Mutating a minibinder against an ImmA/IrrE family metallo-endopeptidase

The target is an ImmA/IrrE family metallo-endopeptidase from Pectinatus frisingensis.

Target sequence: MRISPKKLAVKMLEKYKDISLQDILNILHVIVIDTMPLVDTNGFYQYVQRNHIIYVNCNLDPHEKNFVIAHEIGHMLMHKNQNAVFLDSRSTSSLDKFECQANTFAVEYLLPDTYLQENSEYSIYELAKIRGVPQEFVNLKQLPIF

Starting binder: GSGVRLSRRDRAALLAEAERLVRNNPSLSKDDLIAVIEAAYEIARDNGMDPDERLKERLLEIARR

Backbone model:
């Protein structure tokens, strides 16, 4: 049975309707460290000694930061047992799958179907820019087939 | 994302940040600060950096006060 990043994103939006991402992190007891520069990544998630920690590169603008945080929440919900440093000896194809799932979660969380419907006068690429979704990940959104 | 391998530079940055947070007493709670120290050192050990365990214990002592 496959994990559905979209279903999880929808569940999170329904459970925490009108609650900011920062407040959701507080409710989930997630420690966020966004005060240090990172060189080779924009962020990562760790579950260590029963603590959830998200690290975010301090050099990101607020929109980029929101996408990274949503991506790391995706890892928290779907990949709890996969610390970044633990994965450096794993197959690259397994790593690509986990990253794709986390990116898909973030895209679905930041660009929910209702947001697209309410803003149908804009292209999804314009809405992605507004919401902090990198253009290269827009294709992860489940869109209707024409 | 967490699927990305942390470079040696970024692992070293984690250790440095744990020390900085203790020194600057950020908005983190005592328990959260302890968790961050423990996490940074565990990540470093798991990746063969051989971090200074004496320094870790001193940071934990300061965080607990």
């Amino acid at each position: 049975m496959r994990i559905s990043p979209k279903k999880l994103a929808v569940k999170m939006l329904e459970k925490y309707k009108d609650i900011s991402l920062q407040d959701i992190l507080n409710i989930l007891h997630v420690i966020v460290i966004d005060t240090m520069p990172l060189v080779d990544t924009n962020g990562f998630y760790q579950y260590v000694q029963r603590n959830h920690i998200i690290y975010v590169n301090c050099n990101l603008d607020p929109h980029e930061k929101n996408f990274v945080i949503a991506h790391e929440i995706g890892h928290m919900l779907m990949h709890k047992n996969q610390n970044a440093v633990f994965l450096d000896s794993r197959s690259t194809s397994s790593l690509d799958k986990f990253e794709c799932q986390a990116n898909t979660f973030a895209v679905e969380y930041l660009l929910p179907d209702t947001y697209l419907q309410e803003n149908s006068e804009y292209s999804i690429y314009e809405l992605a820019k507004i919401r902090g979704v990198p253009q290269e990940f827009v294709n992860l959104k489940q869109l209707p087939i024409f | 994302g967490s699927g990305v391998r942390l470079s040696r530079r970024d692992r070293a940055a984690l250790l440095a940040e744990a020390e900085r947070l203790v020194r600057n007493n950020p908005s983190l709670s005592k328990d959260d600060l302890i968790a961050v120290i423990e996490a940074a050192y565990e990540i470093a050990r798991d990746n063969g950096m051989d971090p200074d365990e004496r320094l870790k214990e001193r940071l934990l002592e300061i965080a607990r006060r």

Every structure and outcome here is predicted by a model, and none has been measured.

Q: With the starting binder as the baseline, what follows from G to H at position 1?

A: The mutant ranks level with the baseline, which stays. Neither glycine nor histidine keeps a lasting hold on the target from the tip of the binder's N-terminal loop, so the larger side chain seems to add little.

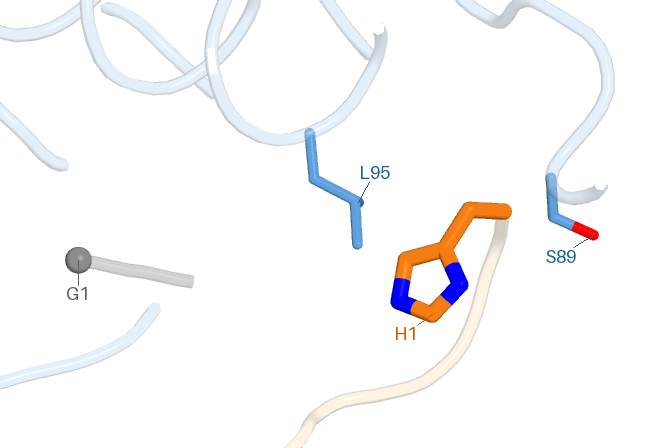
G to H at position 1 near target S89 and L95, with the old binder overlaid on the new pose, the old side chain gray, the new one orange and target residues blue. These views use one predicted model apiece and draw its polar contacts as dashes; the discussion ignores those that don't recur across predictions.

Q: What does R to Q at position 20 do?

A: The mutant scores far below the baseline. R20, in the binder's first helix, hydrogen bonds to target T35. Glutamine makes no dependable contact, and the binder moves on the target. Although it can also donate hydrogen bonds, it may lack the reach or charge this position needs.

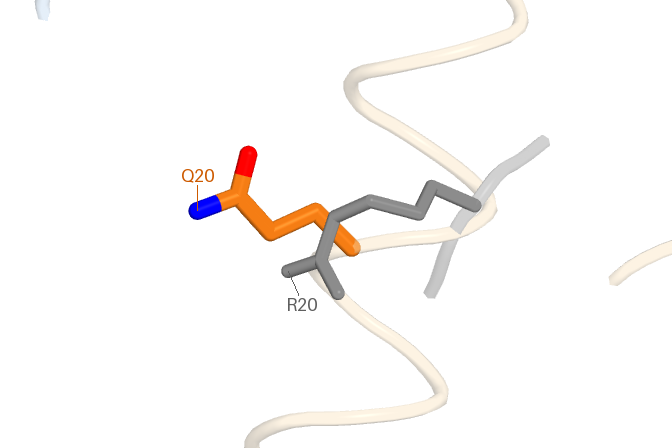
R to Q at position 20, with the old binder overlaid on the new pose and no target residue near enough to draw.

Q: How about L to I at position 21 together with E to K at position 38?

A: The predicted effect is negative. In the first helix, L21 only grazes target I33 and T35, whereas I21 rests against I33. In the second helix, K38 keeps the glutamate's contact with target Q49 and adds a hydrogen bond to it. Binder D10 also gains contact with target V39. These apparent gains do not explain the decline, and neither mutation can be singled out.

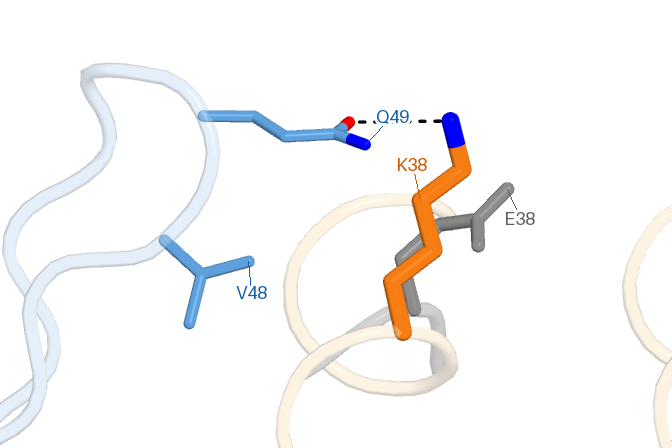
E to K at position 38, with target V48 and Q49.

Q: Suppose we combine R to Y at position 20 with L to A at position 28?

A: This mutant is predicted to bind far worse. The model cannot place it reliably, so we know only what it replaces: the arginine bonded to target T35, and a leucine in the loop between the helices that lies against target I33. Losing R20 was already costly alone, so the share due to the smaller side chain at 28 is unknown.

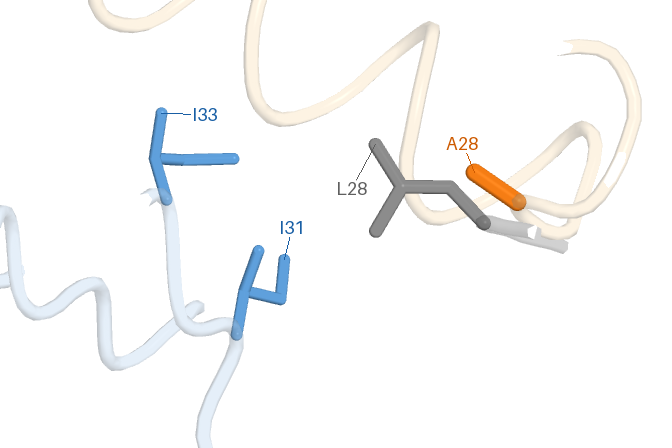
L to A at position 28, with target I31 and I33.

Q: What happens with G to F at position 1 and E to H at position 17?

A: The pair ranks far worse than the baseline. F1 now touches target H79, Q82 and F98, and binder D10 picks up target V39. H17, in the first helix, preserves the glutamate's hydrogen bond to target T35 and its packing with T35 and M36. The contacts leave the fall unexplained. The lost negative charge could matter, but so could the newly engaged N-terminus.

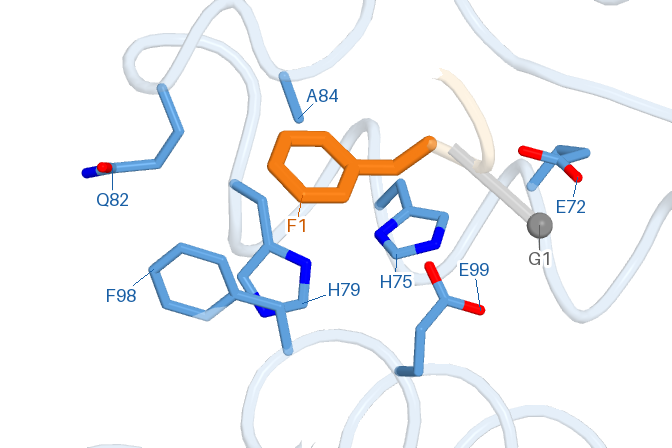
G to F at position 1, with the old binder overlaid on the new pose and target residues including H79, Q82 and F98.

Q: Where do S to V at position 27 and A to I at position 35 take us?

A: The mutant scores above the baseline and replaces it, carrying both mutations forward. Position 27, in the connecting loop, stays clear of the target with either residue. In the second helix, A35 meets only target N51, while I35 also reaches target I31. Binder D10 gains packing with target D40, and the backbone of binder A39 now hydrogen bonds to target Q46. A larger hydrophobic side chain covering more of the target's strands is a plausible cause, though V27 could contribute indirectly.

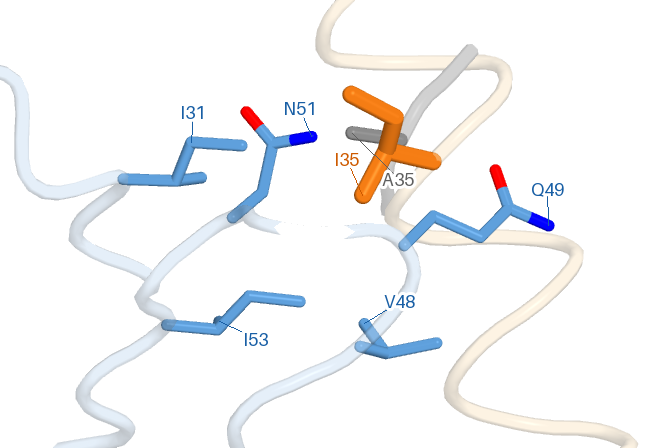
A to I at position 35, with target I31, V48, Q49, N51 and I53.

Q: On this baseline, what comes of G to R at position 3?

A: The predicted effect is neutral, and the baseline stands. Glycine has no lasting partner in this part of the N-terminal loop, and arginine merely brushes target N83 and A84. Binder A39 meanwhile loses contact with target V48. So glancing a touch probably offers little.

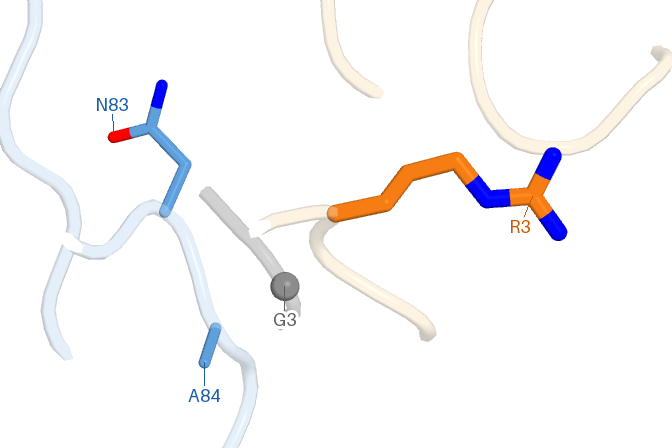
G to R at position 3, with target N83 and A84.

Q: And R to I at position 20?

A: The predicted effect is strongly negative. Isoleucine cannot supply the side-chain hydrogen bond to target T35 and finds no other stable contact. Binder L21 settles against target I33, without making up the difference. A hydrophobic replacement fails as the polar glutamine did, suggesting a need for arginine's length, charge or both.

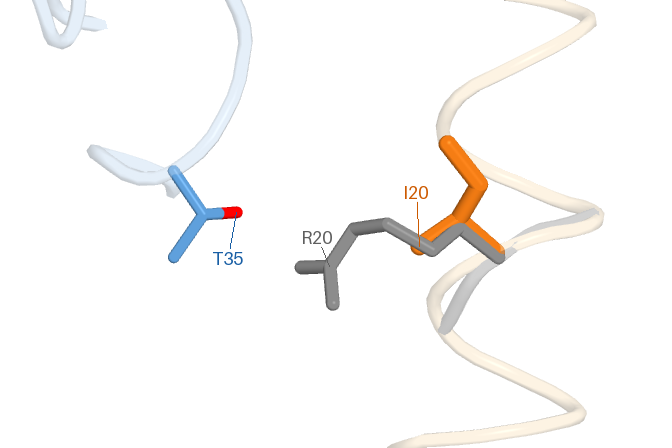
R to I at position 20, with target T35.

Q: What is the effect of L to I at position 6?

A: The mutant scores about even with the baseline and is not kept. Both isomers lie against target F44 from the N-terminal loop. Binder R5 gains contact with target D88, while binder V4 leaves target F44 and binder A39 leaves target V48. The aromatic ring appears to accept either aliphatic shape.

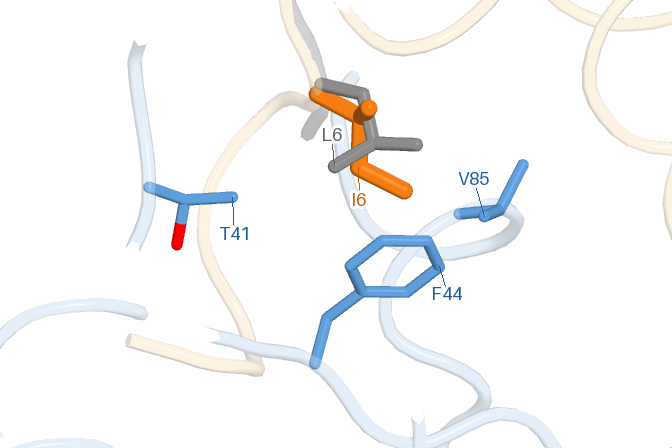
L to I at position 6, with target T41, F44 and V85.

Q: What about R to Q at position 5 with E to D at position 42?

A: The mutant ranks worse. In the N-terminal loop, a faint contact between R5 and target L95 gives way to one between Q5 and target L87. In the second helix, E42 skims target Q46 and V48, and the shorter D42 skims V48 and Q49. The binder also moves, losing the packing of its V4 with target F44 and its D10 with target D40. That displacement may be the cost, but we cannot assign it to one mutation.

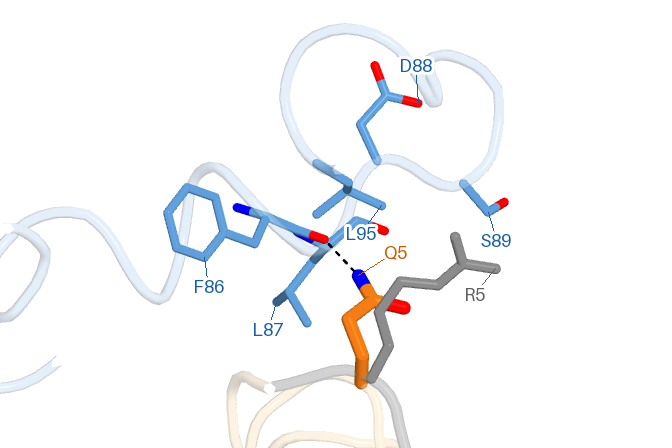
R to Q at position 5, with target F86, L87, D88, S89 and L95.

Q: How does A to G at position 39 fare?

A: This mutant is predicted to bind better, and it becomes the baseline. Glycine gives up the alanine's contact with target V48 but keeps the backbone hydrogen bond to target Q46. One helical turn away, binder I35 gains contacts with target Q49 and I53. Glycine usually destabilizes a helix, yet here removing a methyl group may let the second helix nestle closer to the target's strands.

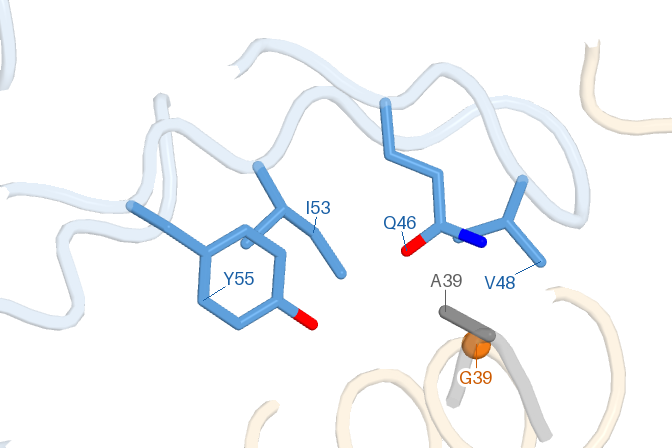
A to G at position 39, with target Q46, V48, I53 and Y55.

Q: What results from E to R at position 17 plus I to F at position 43?

A: The mutant falls far below the baseline in score. Its placement is too uncertain for new contacts to be read. Before, E17 hydrogen bonded to target T35 and lay against T35 and M36, while I43, in the second helix, touched target Q46. Reversing a charge or adding a bulky ring could each disturb the fit. Both mutants that remove E17 fare badly, but each carries another mutation.

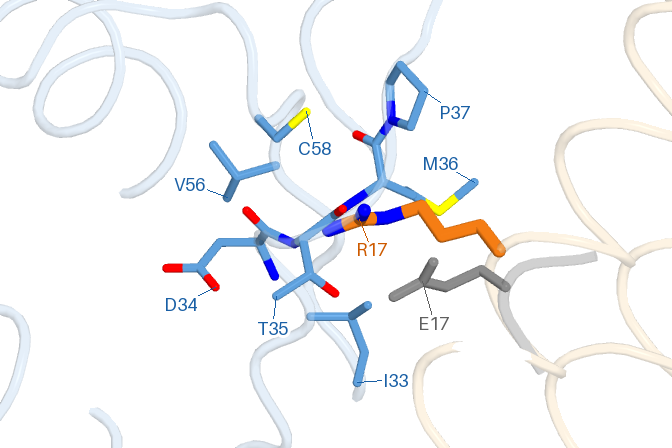
E to R at position 17, with the mutant overlaid on the baseline's pose and target residues including T35, M36 and P37.

Q: What if we make L to F at position 14 and L to V at position 21?

A: The ranking is essentially unchanged, so the baseline remains. F14, in the first helix, occupies the same hydrophobic patch as leucine, formed by target M36, F44 and Y55. V21 only skirts target I33 and T35, where L21 sat firmly against I33. Binder D10 gains a hydrogen bond to target T41, binder E17 reaches target P37, and binder L28 slides from target I33 to I31.

Binder R20 also loses its hydrogen bond to target T35. The gains may compensate, or arginine may matter for more than that bond.

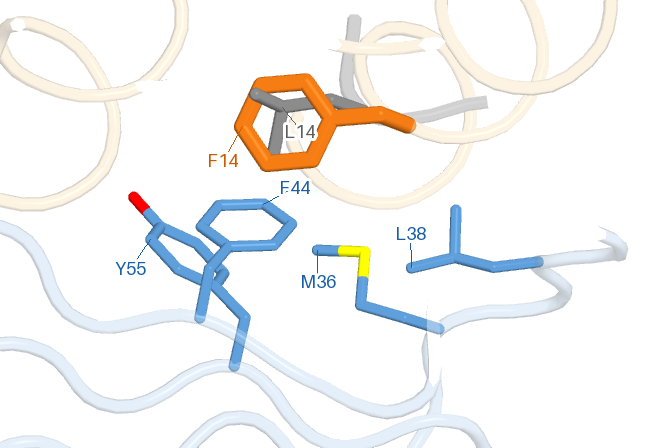
L to F at position 14, with target M36, L38, F44 and Y55.

Q: What does S to Y at position 2 bring?

A: The mutant is predicted to bind about as well as the baseline, and is set aside. Serine scarcely reaches target L87, whereas tyrosine lies against target H75 and H79 and hydrogen bonds to both. Binder G1 forms backbone hydrogen bonds with target G43 and Y45, and binder R5 meets target L95. These contacts bring no evident benefit, perhaps because fixing a flexible end in place has its own cost.

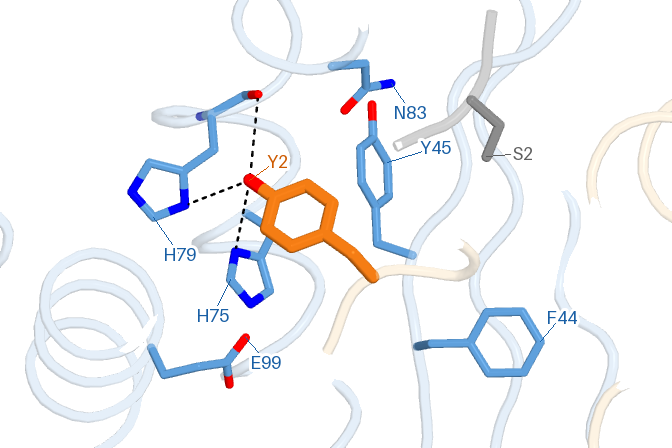
S to Y at position 2, with the old binder overlaid on the new pose and target residues including Y45, H75 and H79.

Q: How do D to N at position 10 and G to A at position 39 compare with the baseline?

A: Together they score below it. D10, in the first helix, touches target L38 and hydrogen bonds to the backbone of target V39 and D40, despite the nearby negative charge of D40. N10 removes that repulsion, keeps L38 and adds packing with V39, but retains only the hydrogen bond to V39. Binder S7 loses its hydrogen bond and packing with target D40 too.

A39 regains target V48 but lacks the backbone hydrogen bond to target Q46. Since restoring alanine undoes an earlier gain, it could account for the decline without any harm from asparagine.

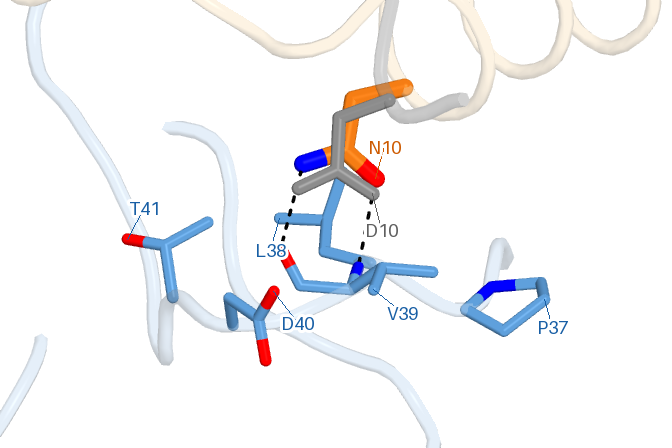
D to N at position 10, with target P37, L38, V39, D40 and T41.

Q: What happens with R to Q at position 5 alongside R to A at position 20?

A: The mutant ranks far worse. Binder R5 had only a slight contact with target S89, and Q5 holds no contact reliably. A20 loses the hydrogen bond to target T35, and the binder adopts another placement. Position 20 is the likelier cause, given its single mutants, though Q5 also appeared in an earlier mutant that ranked worse.

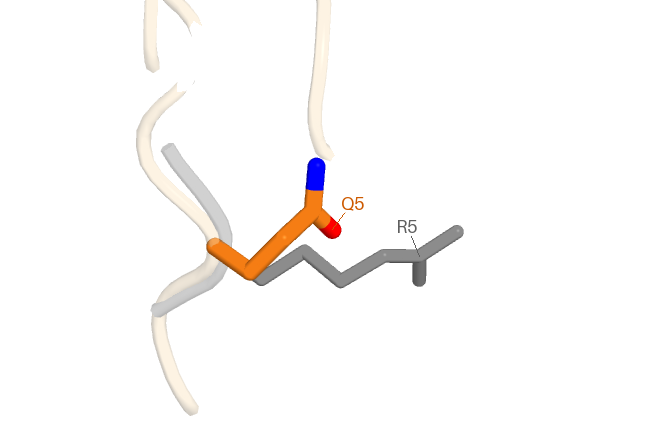
R to Q at position 5, with the old binder overlaid on the new pose and no target residue near enough to draw.

The best design overall carries S to V at position 27, A to I at position 35 and A to G at position 39. It ranks far better than the starting binder, and its interface is predicted with confidence.

Final binder: GSGVRLSRRDRAALLAEAERLVRNNPVLSKDDLIIVIEGAYEIARDNGMDPDERLKERLLEIARR

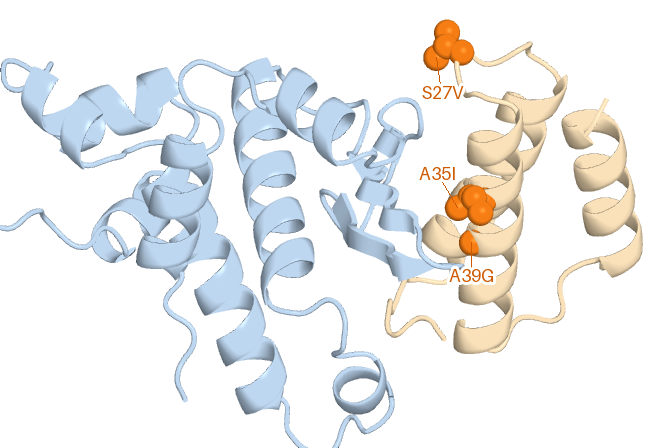
The final complex, with the target pale blue, the binder pale orange and the side chains that differ from the start as orange spheres.

What does this target want from a binder? Along the first helix, the predictions favor arginine at 20, facing target T35, with the glutamate at 17 retained beside it on less direct evidence. They favor hydrophobic side chains at 14, where leucine or phenylalanine can cover target M36, F44 and Y55, and at 6, where leucine or isoleucine meets target F44. Binder S7 and D10 supply hydrogen bonds to the target loop around V39 and D40, although neither is tested alone.

Across the target's strands, the modelled interface places binder L21, L28 and V36 against target I33. The predictions favor glycine at 39, with its backbone bonded to target Q46, combined with isoleucine at 35, spanning target I31, Q49, N51 and I53. That isoleucine arrives with V27, whose own contribution is unknown.

Above all, the predictions argue against replacing R20. They also discourage restoring alanine at 39 and, more tentatively, putting histidine or arginine at 17. Larger side chains at positions 1 to 3 earn no predicted gain, even when they add contacts.